Interviewer: The target is a 14-3-3 domain-containing protein from Pentapetalae: MIAEFKVGNEHKDAAEDTMIAYKAAQDIALTELAPTHPIRLGLALNFSVFYYEILNASEKACSMAKQAFEEAIAELDTLGEESYKDSTLIMQLLRDNLILWTSDMQVLHFFK

The starting antibody Fv is: VH: EVQLLESGGGLVQPGGSLRLSCAASGFTFSGSYMNWVRQAPGKGLEWVSSISSDGGSTYYADSVKGRFTISRDNSKNTLYLQMNSLRAEDTAVYYCAGSVTRGPFFVWGQGTTVTVSS VL: DIQMTQSPSSLSASVGDRVTITCRSSQRIGAYLNWYQQKPGKAPKLLIFVASMLRSGVPSRFRGSGSETDFTLTISGLQPEDSATYYCQQDESLPLTFGGGTKVEIK

Computed backbone of the complex, before any changes:
């Protein structure tokens, strides 16, 4: 992927286009896939990272990751026998990101 | 809807053995780590043992290593704890609990009581 | 082993009070800290995970904070149903360890 350096409104528009794509994918995943499905979990992981790293929206990133994790736990009976290892791995990654982001938010606030 | 139900507790003399069972329902048992946590009368919670989702890794508190064996049968959705060489200090309510990895413990059974007494 | 030290061991407070329970770990554990509530004769229930993430269905009057070694559970506007023993627990490393518990009683 070739990253193009842009200033001001062009950078903001590119992030908004990415946001629109993620929301469209999320709407499809929420409609068609169970909370434990590895595609739905993986989307939540990547979308939450986008919020955290690109949009600097740490509270939204944490909220999204937490919600995906909680929904998967609440519906563990939907966990497929063929995909359960993938699903649990992604759930672990969601929790690890939450750990990292919670520690970073505490440290950053303190140093201000 | 998610349920864990322990059984197999009872009164046993020091040096005796018991096998605890934990029957799971309402979730894909084979996708979760399972844990035993105990609570002595009037005391706090103590982690005893954990087992990975496929049974390939087992972990024990030092106080029970060599005496207790955790196992699972994913075809029966059942977790087990074989307790040998029981001591008075093993007297407790034993809970089974589910987790994704080491924690958190998102679901707990109601416990089964083990009493080790002469 | 990581020792978890809770204080106070017990407290008594009135409905509506703000209650604070502390938990300190003997080693740095990041945010690998959970809080459980246990009512007499019942199994524990997970309230908070990742130090500050409230489990779905848990009232918003519960709040967790802290990282590394110093953690707090705060109940703002204590209710009669909050009478219970509260445990912190680290899941950063084995052996998994719990704090000694804090018994909360309503005056």
């Amino acid at each position: 992927m070739i990253a193009e350096f842009k200033v001001g409104n062009e950078h903001k528009d590119a992030a908004e286009d990415t946001m629109i794509a993620y929301k469209a994918a999320q709407d499809i995943a929420l409609t068609e896939l169970a909370p434990t499905h590895p595609i739905r979990l993986g989307l939540a992981l990547n979308f939450s990272v986008f919020y955290y790293e690109i949009l600097n929206a740490s509270e939204k990133a944490c909220s999204m990751a937490k919600q995906a994790f909680e929904e998967a736990i609440a519906e563990l009976d939907t966990l497929g026998e063929e995909s359960y290892k993938d699903s649990t791995l992604i759930m672990q990654l969601l929790r690890d990101n939450l750990i990292l982001w919670t520690s970073d938010m505490q440290v950053l606030h303190f140093f201000k | 809807e998610v349920q864990l139900l322990e059984s197999g507790g009872g009164l046993v003399q020091p040096g005796g053995s018991l096998r605890l069972s934990c029957a799971a329902s309402g979730f894909t048992f084979s996708g979760s780590y399972m844990n035993w946590v105990r609570q002595a009368p009037g005391k706090g919670l103590e982690w005893v043992s954990s087992i990975s989702s496929d049974g390939g890794s087992t972990y024990y508190a030092d106080s029970v290593k060599g005496r207790f064996t955790i196992s699972r049968d994913n075809s029966k959705n059942t977790l087990y704890l074989q307790m040998n060489s029981l001591r008075a200090e093993d007297t407790a309510v034993y809970y089974c609990a589910g987790s994704v990895t080491r924690g958190p413990f998102f679901v707990w059974g109601q416990g089964t009581t083990v009493t080790v007494s002469s | 082993d990581i020792q978890m030290t809770q204080s106070p061991s017990s407290l008594s407070a009135s409905v509506g009070d703000r209650v604070t329970i502390t938990c300190r770990s003997s080693q740095r554990i990041g945010a690998y800290l959970n809080w459980y509530q246990q009512k007499p004769g019942k199994a524990p229930k997970l309230l908070i995970f990742v130090a500050s993430m409230l489990r779905s269905g848990v009232p918003s009057r519960f709040r967790g904070s802290g990282s590394e070694t110093d953690f707090t559970l705060t109940i703002s506007g204590l209710q009669p149903e909050d009478s219970a023993t509260y445990y912190c627990q680290q899941d950063e490393s084995l052996p998994l360890t719990f704090g000694g518990g804090t018994k909360v009683e309503i005056k």

All structures and binding effects here are computed, not measured.

Numbering runs sequentially along each chain, with H: and L: marking the binder's heavy and light chains and target residues unprefixed. Suppose H:F27Y/H:G31V/L:Y32E were introduced. What would happen to binding?

Designer: H:F27 rests on L76, H:G31 grazes L79, Y84 and T88, and L:Y32 lies against R95 and I99 while hydrogen-bonding to D96. Predicted binding weakens sharply. No reliable complex emerges, so blame is hard to assign, though glutamate may be repelled by D96.

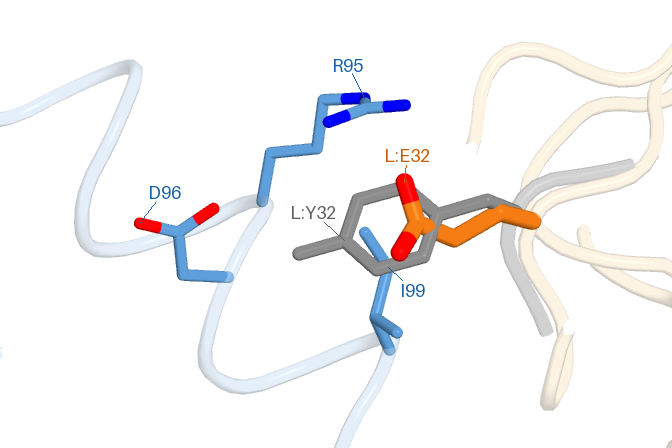
L:Y32E beside R95, D96 and I99, with the old side chain gray, the new one orange and target residues blue. Dashes in these pictures mark polar contacts in a single prediction; the discussion ignores those that don't recur across predictions.

Interviewer: If H:P104G were made, would binding suffer?

Designer: The proline leans on R95. Yes, binding is predicted to suffer badly, and the mutant cannot be placed with confidence. Glycine probably both gives up side-chain contact and loosens CDR-H3. The starting design remains the baseline.

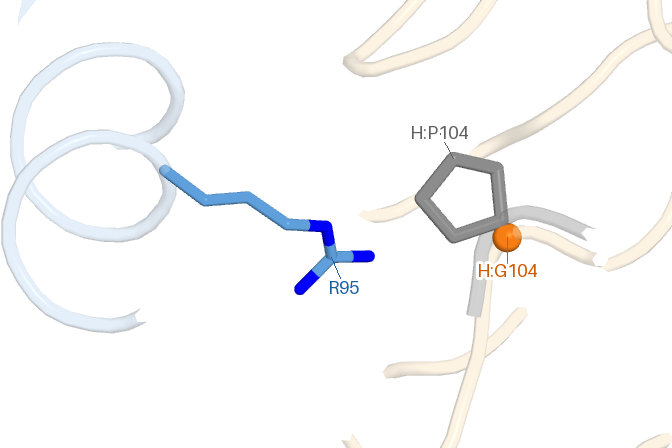
H:P104G beside target R95.

Interviewer: How does predicted affinity change with L:S56F?

Designer: This CDR-L2 serine hydrogen-bonds to E70 through both backbone and side chain. Predicted affinity rises greatly, making this the baseline. Phenylalanine keeps the backbone bond and spreads across Q67, E70 and E71, so its longer reach seems to outweigh the lost hydroxyl.

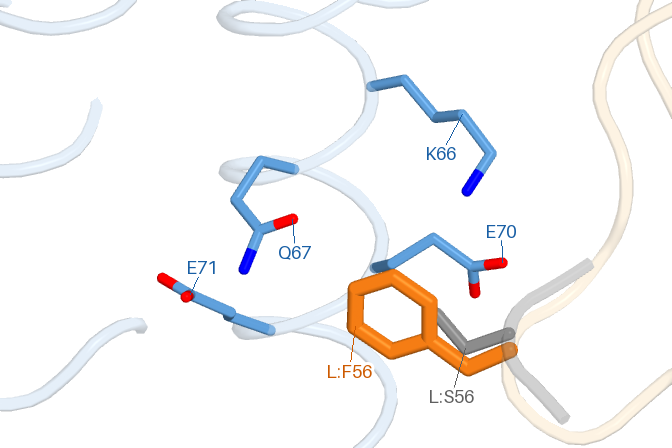
L:S56F with target K66, Q67, E70 and E71.

Interviewer: What consequence does H:T101R have?

Designer: The threonine, in CDR-H3, touches Q92. Modelled binding becomes much weaker. There is no dependable structure to inspect, but arginine may be too long here, or unwelcome near the positive R95.

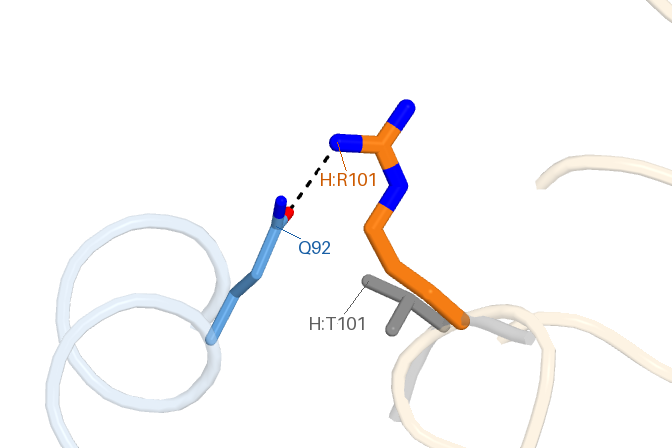
H:T101R beside target Q92.

Interviewer: Suppose H:V100R were introduced next door. What would happen?

Designer: Valine nestles against F69, T88 and M91. Binding is expected to weaken severely. The mutant's placement is uncertain, but burying a long, charged side chain in this largely nonpolar patch is probably costly.

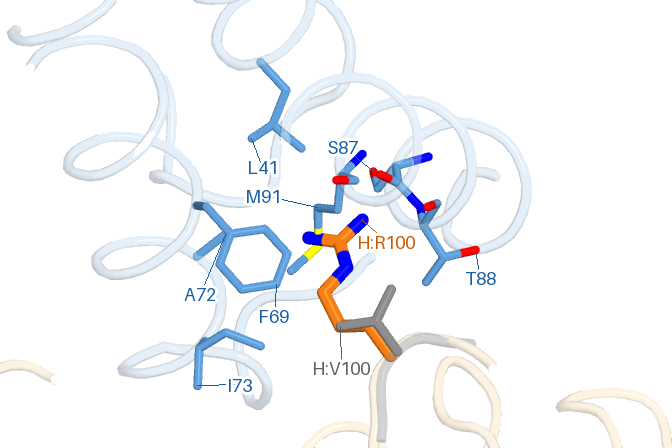
H:V100R overlaid on the baseline's pose, with target residues including F69, I73, T88 and M91.

Interviewer: Would binding suffer with L:Y32W?

Designer: This CDR-L1 tyrosine contacts R95 and I99 and hydrogen-bonds to D96. Yes, predicted binding suffers greatly, with no convincing bound arrangement. Tryptophan is still aromatic, but its wider ring system may not fit, and it lacks the hydroxyl.

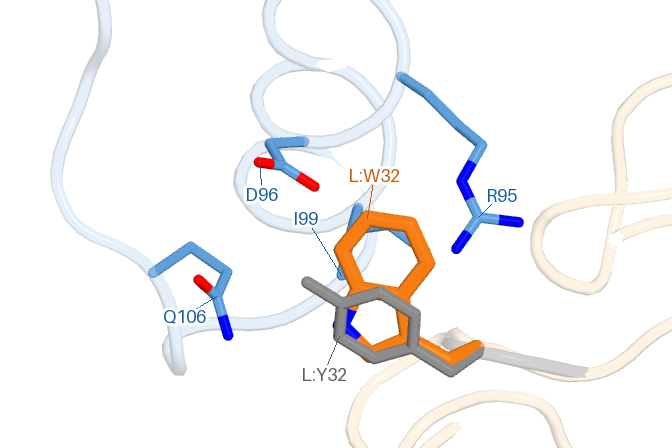
L:Y32W overlaid on the baseline's pose, with target R95, D96, I99 and Q106.

Interviewer: Describe the change in predicted affinity from H:F106Y/L:A31N/L:M53I.

Designer: H:F106 meets I73 and L76, L:A31 meets I99 and T102, and L:M53 reaches C62, K66 and L98. Predicted affinity falls steeply, leaving no trustworthy contacts to read. Added polarity against nonpolar residues could be responsible, as could isoleucine's branching.

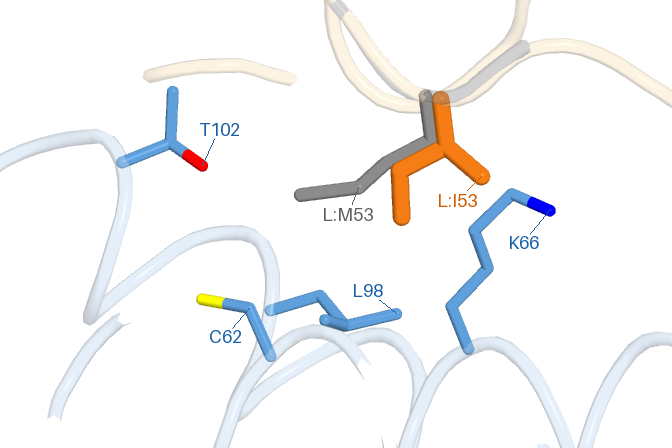
L:M53I overlaid on the baseline's pose, with target C62, K66, L98 and T102.

Interviewer: What does H:S30L do to binding?

Designer: This CDR-H1 serine only brushes Y84. Computed binding becomes stronger, and the swap joins the baseline. Leucine settles against E81 and Y84, probably covering surface that serine is too short to reach.

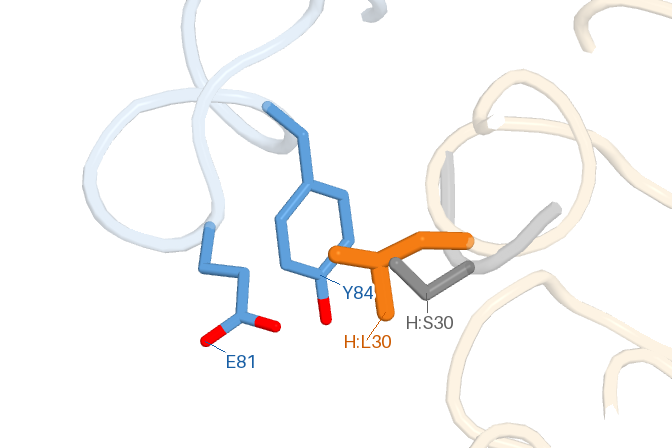
H:S30L with target E81 and Y84.

Interviewer: Suppose H:F27I/H:D54R/H:V100L were introduced. What would follow?

Designer: In this baseline, H:F27 touches D77, H:D54 forms a salt bridge with K85, and H:V100 contacts F69 and M91. Binding is predicted to weaken. H:I27 meets L76 and H:L100 adds T88, while H:R54 puts a positive charge against K85. Turning attraction into repulsion is a plausible cause, although that swap is not isolated.

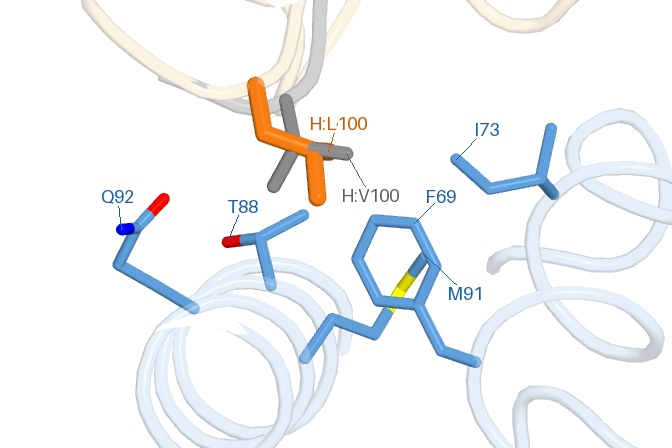
H:V100L with target F69, I73, T88, M91 and Q92.

Interviewer: If H:G31V/H:V100L/L:F56Y were made, would binding suffer?

Designer: H:G31 skims L79, Y84 and T88, H:V100 sits on F69 and M91, and L:F56 covers Q67, E70 and E71. Yes, modelled binding suffers. H:V31 now presses on L76, L79, Y84 and T88, H:L100 adds T88 and Q92, and L:Y56 loses Q67 but keeps the backbone bond to E70. These mostly richer contacts do not explain the decline. Both mutants with H:L100 lose ground, which hints at crowding without proving it.

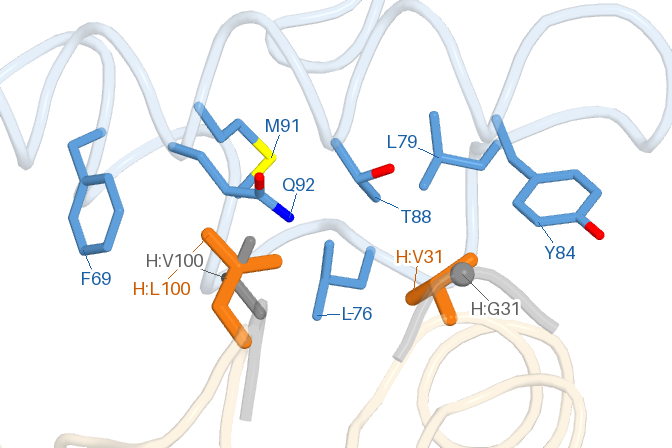
H:V100L/H:G31V with target F69, L76, L79, Y84, T88, M91 and Q92.

Interviewer: How does predicted affinity respond to H:T28V?

Designer: This CDR-H1 threonine rests on L76. Predicted affinity holds about steady, and the baseline keeps threonine. The similarly shaped valine touches D77 instead, suggesting that the hydroxyl matters little here.

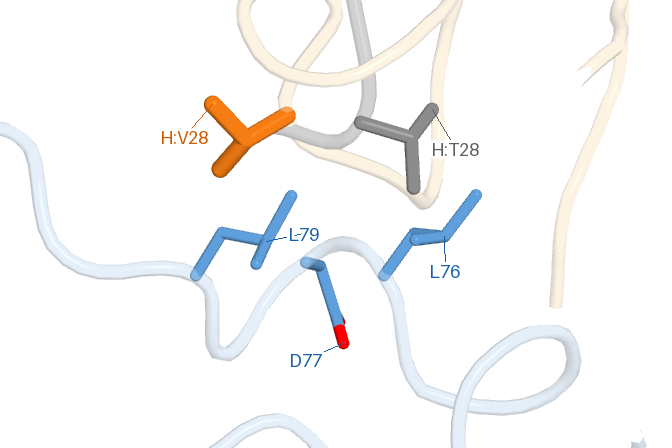
H:T28V with target L76, D77 and L79.

Interviewer: What consequence does H:P104L/L:G30S/L:F49W have?

Designer: H:P104 by now only grazes R95, L:G30 grazes S103, and the framework residue L:F49 lies on F69 and E70. Predicted binding becomes stronger, so all three swaps carry forward.

L:W49 keeps those partners, adds R95 and L98, and hydrogen-bonds to E70. H:L104 lightly touches F69 and R95, as L:S30 does I99 and S103. Elsewhere, H:V100 gains a backbone hydrogen bond to Q92, H:T101 reaches R95, H:F106 trades L76 for F69, and L:R55 loses its salt bridge with E70. Tryptophan's larger face and ring NH offer a tempting explanation, but the gain belongs to the trio.

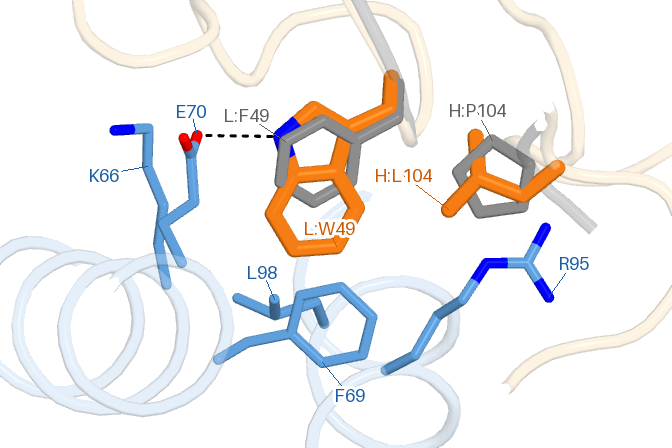
L:F49W/H:P104L with target K66, F69, E70, R95 and L98.

Interviewer: Suppose H:G26P/H:T101I/L:F56D were introduced. What would happen?

Designer: H:G26 brushes D77, H:T101 contacts Q92 and R95, and L:F56 lies against Q67 and E70. Binding is expected to improve, and this mutant becomes the baseline. H:P26 still just brushes D77, while H:I101 adds F69. L:D56 retains the backbone bond to E70 and forms a salt bridge with K66, though it sits against E70's matching charge. The extra nonpolar contact and the bridge may together outweigh that repulsion.

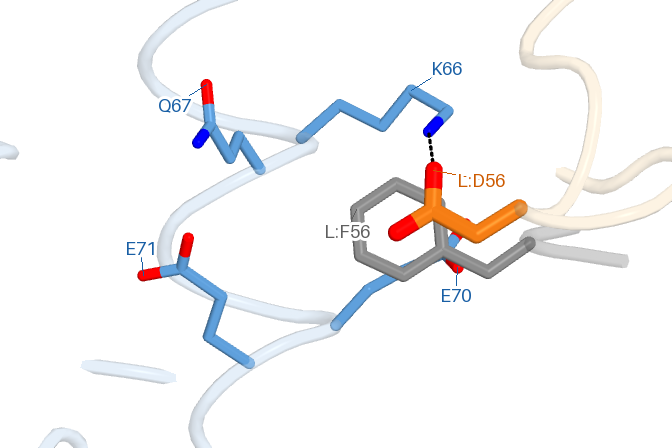
L:F56D with target K66, Q67, E70 and E71.

Interviewer: Would binding suffer under H:F27G/H:I101S/L:Y32F?

Designer: H:F27 now scarcely reaches L76, H:I101 contacts F69, Q92 and R95, and L:Y32 meets R95 and I99. Yes, computed binding suffers. H:G27 skims D77, L:F32 keeps tyrosine's partners, and H:S101 retains only R95. Lost packing at H:101 or a floppier CDR-H1 may be the cost, despite H:L104 settling onto F69 and L:A31 onto I99.

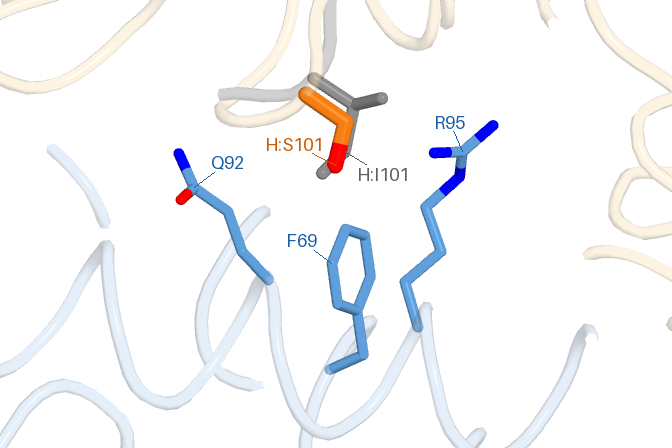
H:I101S with target F69, Q92 and R95.

Interviewer: Describe the change in predicted affinity from H:F106R.

Designer: This CDR-H3 phenylalanine sits against F69 and I73. Predicted affinity falls. Arginine keeps I73 and forms a salt bridge with E70, but gives up F69. Meanwhile L:W49 loses its packing against E70, and L:A31 gains I99. An added charge pair apparently cannot replace the aromatic fit.

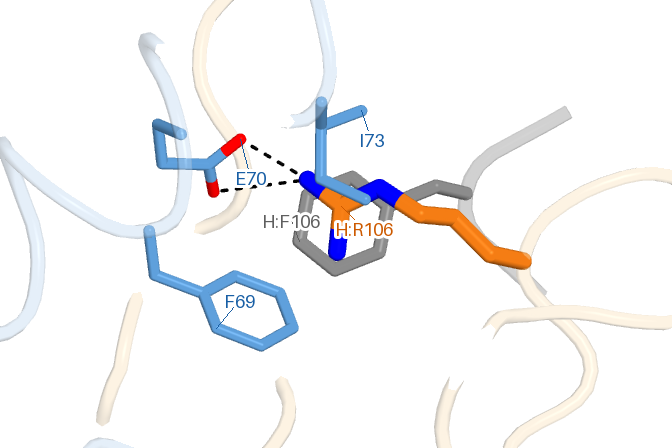
H:F106R with target F69, E70 and I73.

Interviewer: What does H:F106S/L:W49F/L:M53I mean for binding?

Designer: H:F106 covers F69 and I73, L:W49 spans K66, F69, E70, R95 and L98, and L:M53 touches C62, K66 and L98. Modelled binding becomes far weaker, with no credible complex. Shrinking or reshaping these neighbours together probably strips away too much packing, along with tryptophan's hydrogen bond to E70.

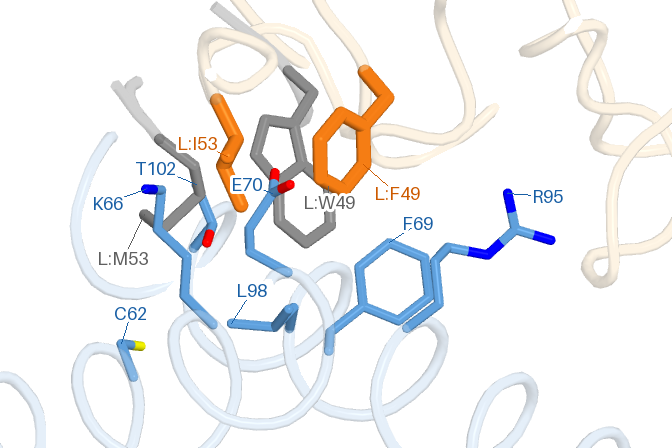
L:W49F/L:M53I with target C62, K66, F69, E70, R95, L98 and T102.

Interviewer: Which design comes out best overall?

Designer: The one carrying H:G26P/H:S30L/H:T101I/H:P104L and L:G30S/L:F49W/L:S56D. It is predicted to bind far better than the start, with a confidently modelled interface.

Its sequence is: VH: EVQLLESGGGLVQPGGSLRLSCAASPFTFLGSYMNWVRQAPGKGLEWVSSISSDGGSTYYADSVKGRFTISRDNSKNTLYLQMNSLRAEDTAVYYCAGSVIRGLFFVWGQGTTVTVSS VL: DIQMTQSPSSLSASVGDRVTITCRSSQRISAYLNWYQQKPGKAPKLLIWVASMLRDGVPSRFRGSGSETDFTLTISGLQPEDSATYYCQQDESLPLTFGGGTKVEIK

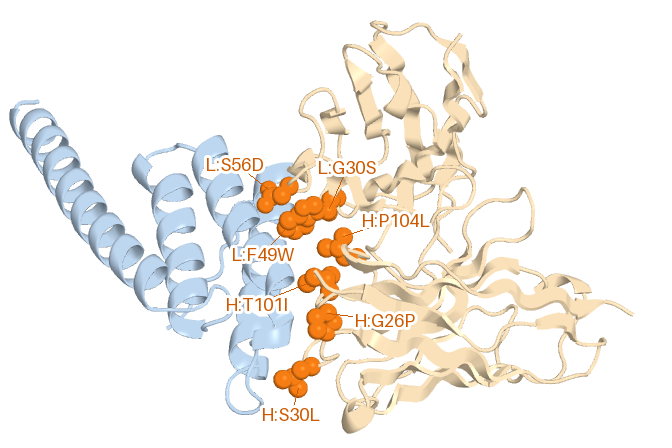
The whole final complex, with the target pale blue, the binder pale orange and side chains that differ from the start as orange spheres.

Interviewer: What does this target want from a binder?

Designer: The predictions favor well-fitted nonpolar side chains around F69: a compact valine at H:100, isoleucine at H:101, phenylalanine at H:106, and tryptophan at L:49, which also hydrogen-bonds to E70. Alongside them, L:Y32 and L:V50 cover R95 and I99, a flexible L:M53 reaches C62, K66 and L98, and leucine at H:30 extends the interface to E81 and Y84.

Polar anchors complete the modelled fit. Aspartates at L:56 and L:91 pair with K66 and R95 respectively, and the CDR-L2 backbone bonds to K66 and E70. Support for H:I101, L:W49 and L:D56 comes only from combined swaps, and that for L:V50 and L:D91 from contacts alone.

The predictions disfavor arginine at H:100, H:101 or H:106, glycine at H:104 and tryptophan at L:32. More tentatively, they argue against leucine at H:100, isoleucine at L:53 and a positive charge facing K85.